Side-chain replacements in a nanobody designed against FabZ

The target is FabZ, a 3-hydroxyacyl-[acyl-carrier-protein] dehydratase from Planctomycetota: MSLEAIHAAIPHRAPMLLVDEIVSQEEDSIVCGKTFHAEEYFFQGHYPDQPIVPGVILCEATVQSGAILLSSKMKQQTGVPVLTRMADVKFKNMVRPGDSIEMSVKIDDIVSSAFYLTGVARVNGKVAARLSFTCTVAEAG

The binder starts as this nanobody: EVQLVESGGGVVQPGGSLRLSCVASRIIPRSFLMAWYRQTPGNQRDWLATILDGGYTEYADSVKGRFTVSRDNAKNTVYLQMNSLRPEDTALYYCRDDVRDYWGQGTLVTVSS

Computed backbone of the complex, before any changes:
Amino acid sequence: MSLEAIHAAIPHRAPMLLVDEIVSQEEDSIVCGKTFHAEEYFFQGHYPDQPIVPGVILCEATVQSGAILLSSKMKQQTGVPVLTRMADVKFKNMVRPGDSIEMSVKIDDIVSSAFYLTGVARVNGKVAARLSFTCTVAEAG
Amino acid sequence: EVQLVESGGGVVQPGGSLRLSCVASRIIPRSFLMAWYRQTPGNQRDWLATILDGGYTEYADSVKGRFTVSRDNAKNTVYLQMNSLRPEDTALYYCRDDVRDYWGQGTLVTVSS
């Protein structure tokens, strides 16, 4: 899936965009990919002598993958999906420059305008981060 | 705690096939993301394959083309079909619920003549 499809699905852009490709998409789930390069801005400070992708960046990449999935659910709606909650966040394996992750996200439930999601980011098949999160549709105007 | 139970391990000759099963306890909701791992003595567990509840699959290069993961969501069961087995496939095989971080106890596969 091209970068054009990602740009059409979510408003995130460099340097905040953390999704390189859509690997697979189904009705209620998505798999996205991201490769981390040594030049990424967060490696400048995290950590200068031992670069490691910050856990919060793994969470953001996973949430963005969820946002892409939600864009297909919202094609008939107006508004902007807003992250309102992250919960049960666990970090298992470190991700370093040169590593690629795959983010798998599923919609667990939809209650009114709130989407409840589970996401897992994996590095070489092993869990790097796992979280639950909630997105709510907010009217843009 | 979730209980995952692997079965189907055994002794097989090189080139043979085995089918492993992983059954989740009936009280556990179906997991979005399940995976197979294996472990040889003195080594870490190696990831082999991942399957999502919708059917998306992913394989480690070492087993791609020889192993196939599948699932029967109605039976809350995940399978690993292992073909063209080699002596280096000898290991303890584990299934894992990658969402809930639960491991099975493992089933032993031995590939020898």
């Amino acid at each position: 899936m091209s970068l054009e499809a990602i740009h059409a699905a979510i408003p995130h852009r460099a340097p905040m965009l953390l999704v390189d490709e859509i690997v697979s998409q189904e009705e209620d789930s998505i798999v996205c990919g991201k490769t981390f390069h040594a030049e990424e801005y967060f490696f400048q400070g995290h950590y200068p002598d031992q670069p490691i992708v910050p856990g919060v960046i793994l969470c953001e990449a996973t949430v963005q993958s969820g946002a892409i999935l939600l864009s297909s659910k919202m094609k008939q709606q107006t508004g902007v999906p807003v992250l309102t909650r992250m919960a049960d966040v666990k970090f298992k394996n470190m991700v370093r420059p040169g590593d690629s992750i795959e983010m798998s996200v599923k919609i667990d439930d939809i209650v009114s305008s709130a989407f409840y999601l589970t996401g897992v980011a994996r590095v070489n098949g092993k869990v790097a981060a796992r979280l639950s999160f909630t997105c709510t549709v907010a009217e843009a105007g | 705690e979730v209980q995952l139970v692997e079965s189907g391990g055994g002794v097989v000759q090189p080139g043979g096939s085995l089918r492993l099963s992983c059954v989740a306890s009936r009280i556990i909701p179906r997991s979005f993301l399940m995976a197979w791992y294996r472990q040889t003595p003195g080594n870490q567990r190696d990831w082999l394959a991942t399957i999502l509840d919708g059917g998306y699959t992913e394989y480690a290069d070492s087993v791609k083309g020889r192993f196939t993961v599948s699932r029967d969501n109605a039976k809350n069961t995940v399978y690993l079909q292992m073909n063209s087995l080699r002596p280096e496939d000898t290991a303890l095989y584990y299934c894992r619920d990658d969402v809930r971080d639960y491991w099975g106890q493992g089933t032993l596969v031995t590939v020898s003549s």

The site is mostly strand surface, where the target's Val23, Val31, Val120 and Val127 lie among charged residues such as Glu102, Lys106, Arg122 and, in a loop, Lys92. Numbering is sequential along each chain, without an antibody scheme. All structures and binding effects here are computed, not measured. Each variant makes replacements in the template, the best binder so far, and is compared with it.

Variant 1. Problem: Characterise the effect of Tyr56 to Met, in CDR2, on binding. Solution: Strongly unfavourable, with predicted binding falling sharply. Tyr56 rests on the target's Val23, Ser24 and Val31, whereas the variant has no reliable pose. In this template, flexible methionine may be a poor substitute for a rigid ring.

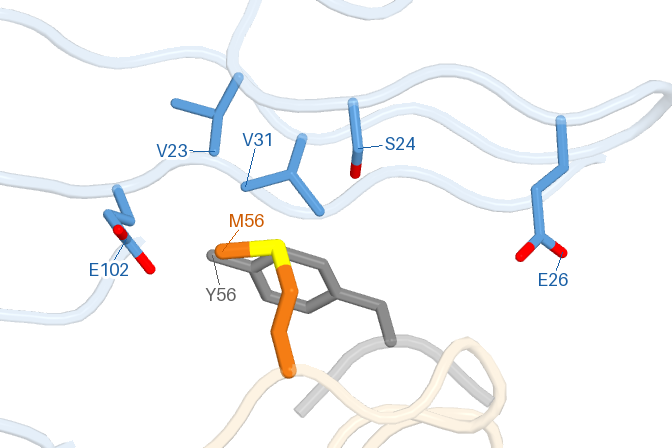
Tyr56 to Met near the target's Val23, Ser24 and Val31, with the old side chain gray, the new one orange and target residues blue. Only one of the repeated predictions is pictured each time, with dashes for its possible hydrogen bonds; some don't hold up in repeat predictions, and the text doesn't count them.

Variant 2. Problem: Would Tyr50 in place of CDR2's Thr50 hurt the binder's grip? Solution: Yes, it is predicted to weaken binding greatly. Thr50 only grazes the target's Arg122 and Gly125. With tyrosine the model finds no convincing complex, perhaps for lack of room.

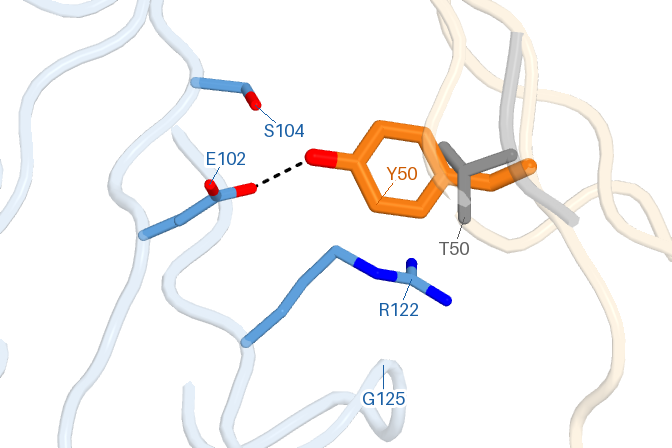
Thr50 to Tyr beside the target's Arg122 and Gly125.

Variant 3. Problem: If Leu33 to Lys (CDR1) and Asp101 to Val (CDR3) were made, would the binder lose grip? Solution: Yes, its predicted grip loosens drastically. Leu33 lies against the target's Val120 and Arg122, where lysine could meet repulsion, and valine cannot keep Asp101's salt bridge to the target's Lys92. Either could explain why placement becomes uncertain.

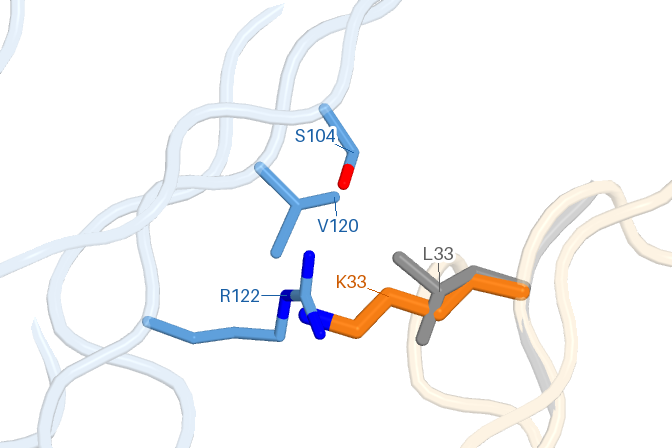
Leu33 to Lys, laid onto the earlier pose, near the target's Val120 and Arg122.

Variant 4. Problem: Choose one label for Asp98 to Glu with Asp101 to Pro, both in CDR3: beneficial, detrimental or neutral. Solution: Severely detrimental, by prediction. Glutamate lengthens a side chain that sits against the target's Val127, while proline removes the charge facing its Lys92 and constrains the loop. No dependable pose remains, and the two effects cannot be separated.

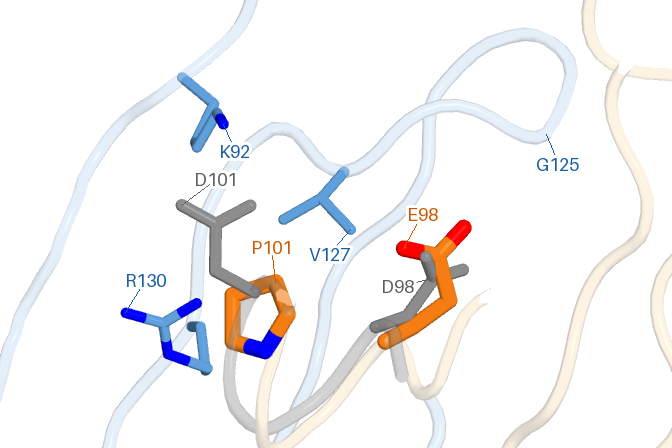
Asp98 to Glu and Asp101 to Pro near the target's Lys92 and Val127.

Variant 5. Problem: Characterise the effect of Asp98 to Val. Solution: Very unfavourable, as modelled binding suffers badly. Valine might seem a natural partner for the target's Val127, yet the variant cannot be placed confidently. The contacts do not explain this; aspartate may help shape CDR3.

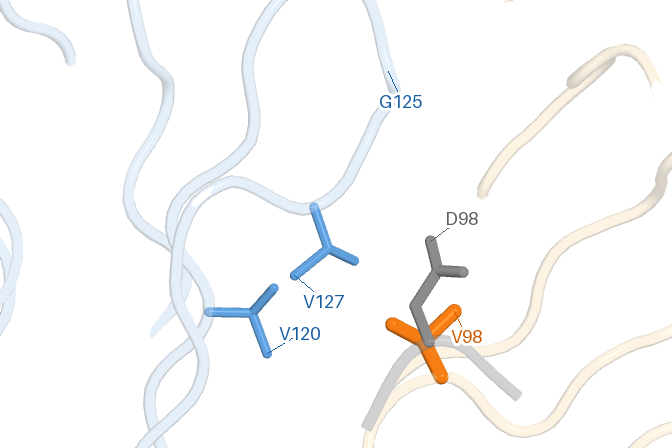
Asp98 to Val beside the target's Val127.

Variant 6. Problem: Would Tyr56 to Leu hurt the grip? Solution: Yes, much weaker binding is expected. Like methionine, leucine yields no trustworthy pose, so hydrophobicity alone seems unable to reproduce tyrosine's fit over the target's Val23, Ser24 and Val31 in this template.

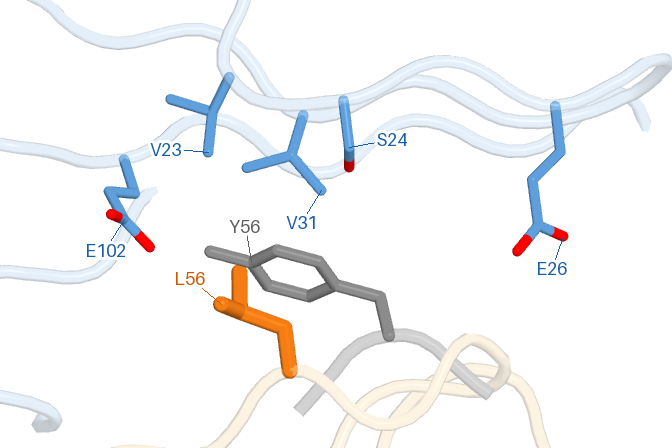
Tyr56 to Leu near the target's Val23, Ser24 and Val31.

Variant 7. Problem: If Asp98 to Lys and Asp101 to Tyr were made, would the binder lose grip? Solution: Yes, the computed loss is large. The aspartates contact the target's Val127 and Lys92 respectively, and the variant has no credible pose. Removing two negative charges and adding a positive one probably suits this basic region poorly.

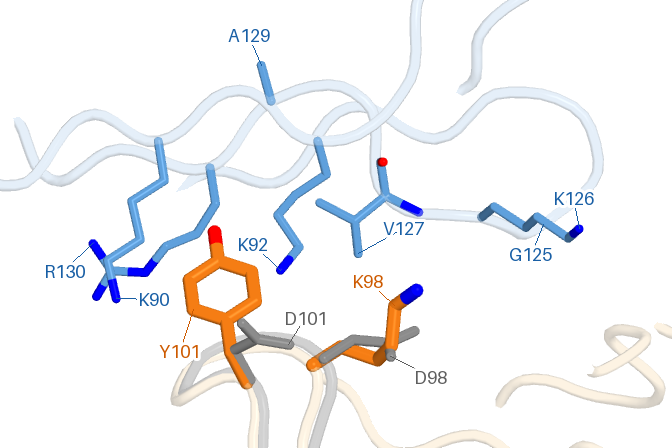
Asp98 to Lys and Asp101 to Tyr, laid onto the earlier pose, near the target's Lys92, Val127 and Arg130.

Variant 8. Problem: Label Tyr56 to Phe with Glu58 to Tyr, both in CDR2: beneficial, detrimental or neutral. Solution: Highly detrimental in the model. Position 56 keeps its ring but loses its hydroxyl. Position 58 gains bulk and loses a charge that pairs with the target's Arg122 but sits near its Glu102. The complex becomes uncertain, and neither replacement can be singled out.

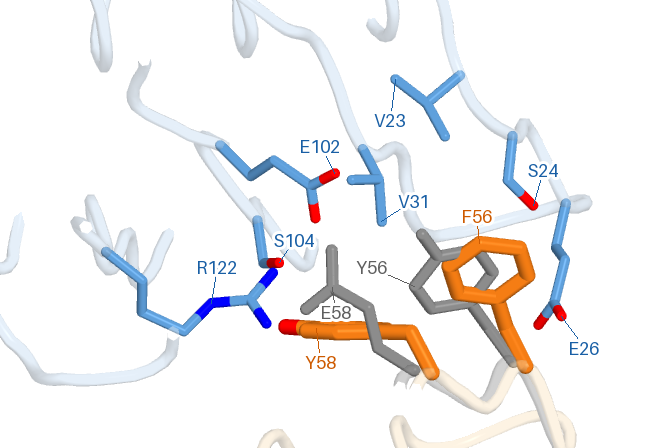
Tyr56 to Phe and Glu58 to Tyr, laid onto the earlier pose, near the target's Val23, Glu102 and Arg122.

Variant 9. Problem: Characterise the effect of Thr50 to Asn with Asp98 to Tyr. Solution: Unfavourable, with a steep drop in predicted binding. Both side chains grow, one beside the target's Arg122 and Gly125, the other against its Val127. No reliable pose emerges, and crowding at either spot is possible.

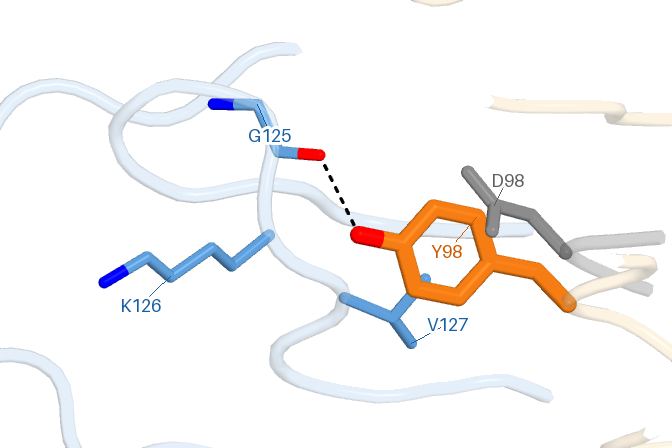
Asp98 to Tyr near the target's Gly125, Lys126 and Val127.

Variant 10. Problem: Would Thr50 to Gln hurt the grip? Solution: Yes, modelled binding weakens greatly. Glutamine could in principle hydrogen-bond to the target's Arg122, but no convincing complex forms. Together with tyrosine, it suggests that compact threonine fits best despite its light contact. The starting design remains the template.

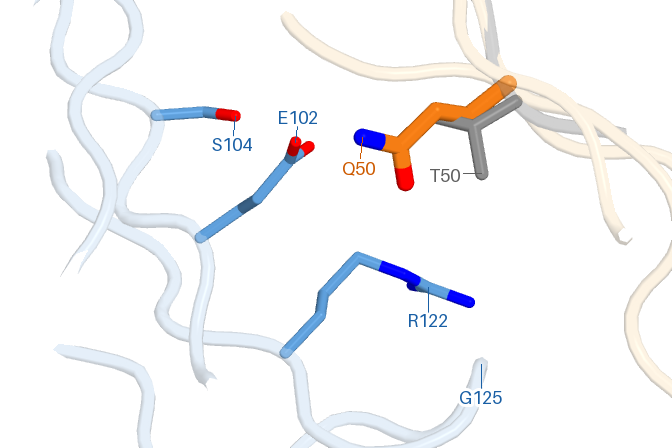
Thr50 to Gln beside the target's Arg122 and Gly125.

Variant 11. Problem: If Phe32 to Trp were made in CDR1, would the binder lose grip? Solution: No, its predicted grip tightens. Tryptophan keeps phenylalanine's contacts with the target's Ser104, Val105 and Lys106, and also reaches its Thr118. Covering more strand surface apparently outweighs the loss of packing between binder Asp53 and target Lys106. This variant becomes the template.

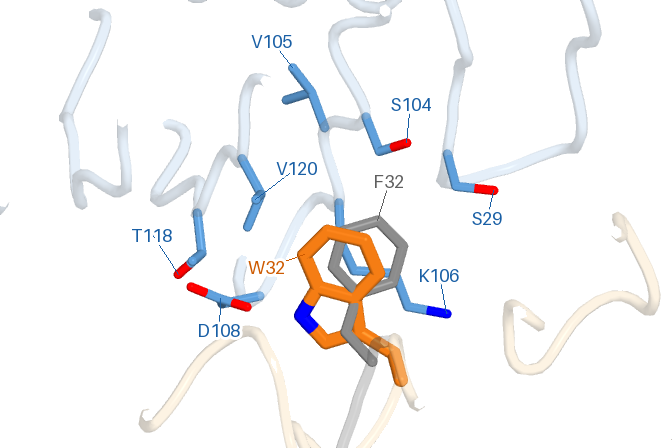
Phe32 to Trp with the target's Ser104, Val105, Lys106 and Thr118.

Variant 12. Problem: Label Val99 to Ser, in CDR3: beneficial, detrimental or neutral. Solution: Strongly detrimental, by prediction. Val99 hydrogen-bonds through its backbone to the target's Arg130. Serine could do the same, so this contact does not explain the loss of a dependable pose. Branched valine may steady the loop.

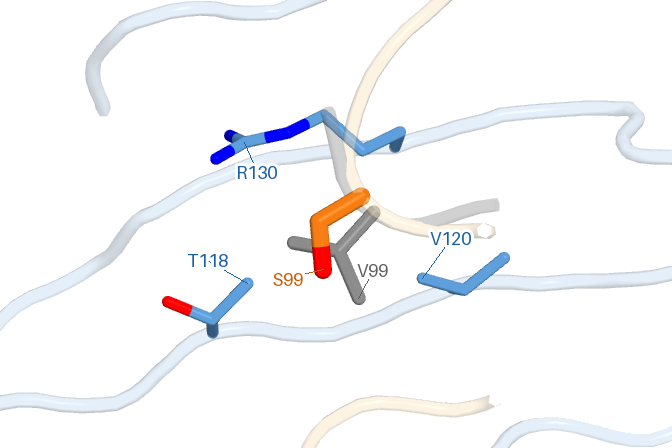
Val99 to Ser, laid onto the earlier pose, near the target's Arg130.

Variant 13. Problem: Characterise the effect of Asp101 to Tyr alone. Solution: Unfavourable, as computed binding suffers. Tyrosine spreads over the target's Lys90, Lys92, Val127 and Arg130, and binder Arg96 no longer sits near the like-charged Lys92. However, the salt bridge to Lys92 is gone. This basic patch seems to prefer a small polar partner to broader packing.

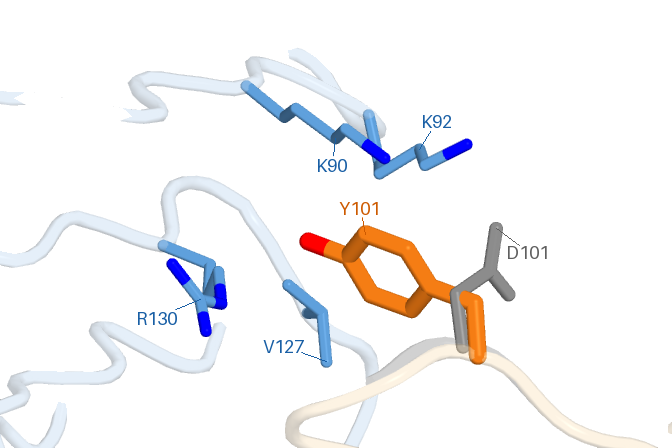
Asp101 to Tyr among the target's Lys90, Lys92, Val127 and Arg130.

Variant 14. Problem: Would Leu33 to Ile with Glu58 to Asn hurt the grip? Solution: No, it is expected to improve it. Isoleucine keeps leucine's contact with the target's Val120. Asparagine gives up the salt bridge to the target's Arg122 and merely brushes its Glu102, while binder Thr50 settles against Arg122. Relief of repulsion from Glu102 may help, though neither replacement is isolated. Both enter the template.

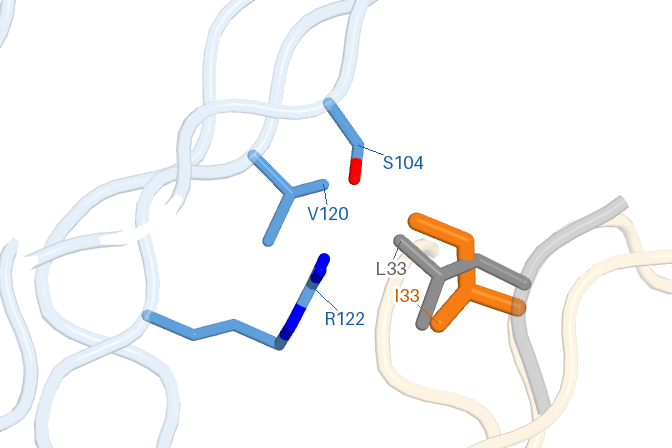
Leu33 to Ile near the target's Val120 and Arg122.

Variant 15. Problem: If Ser31 to Leu (CDR1) and Asn58 to Arg were made, would the binder lose grip? Solution: No, the modelled grip tightens. Arginine forms a salt bridge with the target's Glu102, while position 31 makes no lasting target contact before or after. The binder's framework Trp47 gains contact with target Lys126, but its Thr50 loses packing on Arg122 and its Asp53 approaches the like-charged Glu26. The salt bridge is a plausible cause, though Leu31 could contribute indirectly. Both are carried forward.

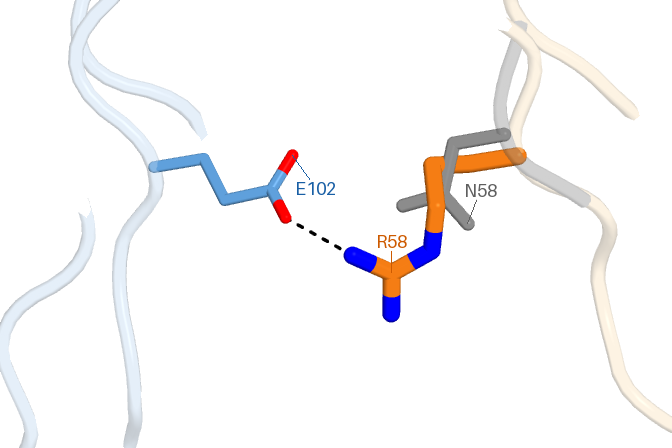
Asn58 to Arg with the target's Glu102.

Variant 16. Problem: Label Tyr56 to Pro with Asp101 to Asn: beneficial, detrimental or neutral. Solution: Neutral, with predicted binding about the same. Tyr56 here touches the target's Val23, Val31 and Glu102, hydrogen-bonding to the last; proline keeps only Val23. Asparagine trades the salt bridge to target Lys92 for a faint contact. Possibly in compensation, binder Trp47 hydrogen-bonds to the backbone of target Gly125, and binder Asp53 no longer lies near Glu26. The template is unchanged.

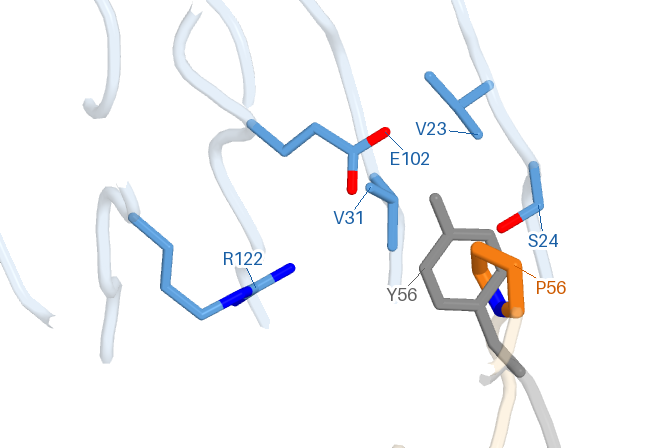
Tyr56 to Pro near the target's Val23, Val31 and Glu102.

The best design is variant 15, which carries Leu31, Trp32, Ile33 and Arg58. It has a confidently modelled interface and is predicted to bind far better than the start: EVQLVESGGGVVQPGGSLRLSCVASRIIPRLWIMAWYRQTPGNQRDWLATILDGGYTRYADSVKGRFTVSRDNAKNTVYLQMNSLRPEDTALYYCRDDVRDYWGQGTLVTVSS

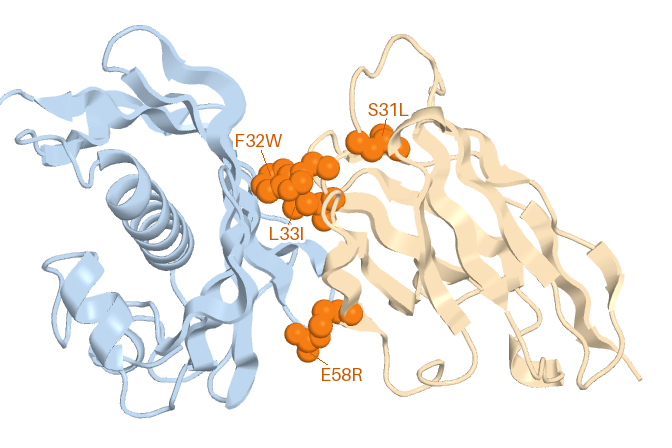
The final complex, with the target pale blue, the binder pale orange and side chains that differ from the start as orange spheres.

Against this target, the predictions favour a large aromatic at binder position 32, covering the target's Ser104 to Lys106 and Thr118, and a branched hydrophobic residue at 33 against its Val120. They favour a positive charge at 58 facing its Glu102, although that gain comes with Leu31. Binder Trp47, never varied, covers the target's Asn124 to Lys126.

The models also favour keeping the binder's compact Thr50, its Asp98 against target Val127 and its Val99 by target Arg130. Tyrosine at 56 and aspartate at 101 are sound choices but not indispensable, since proline and asparagine together are tolerated in the improved template. The predictions argue against longer side chains at 50, methionine or leucine at 56, valine at 98, serine at 99 and a bulky ring at 101.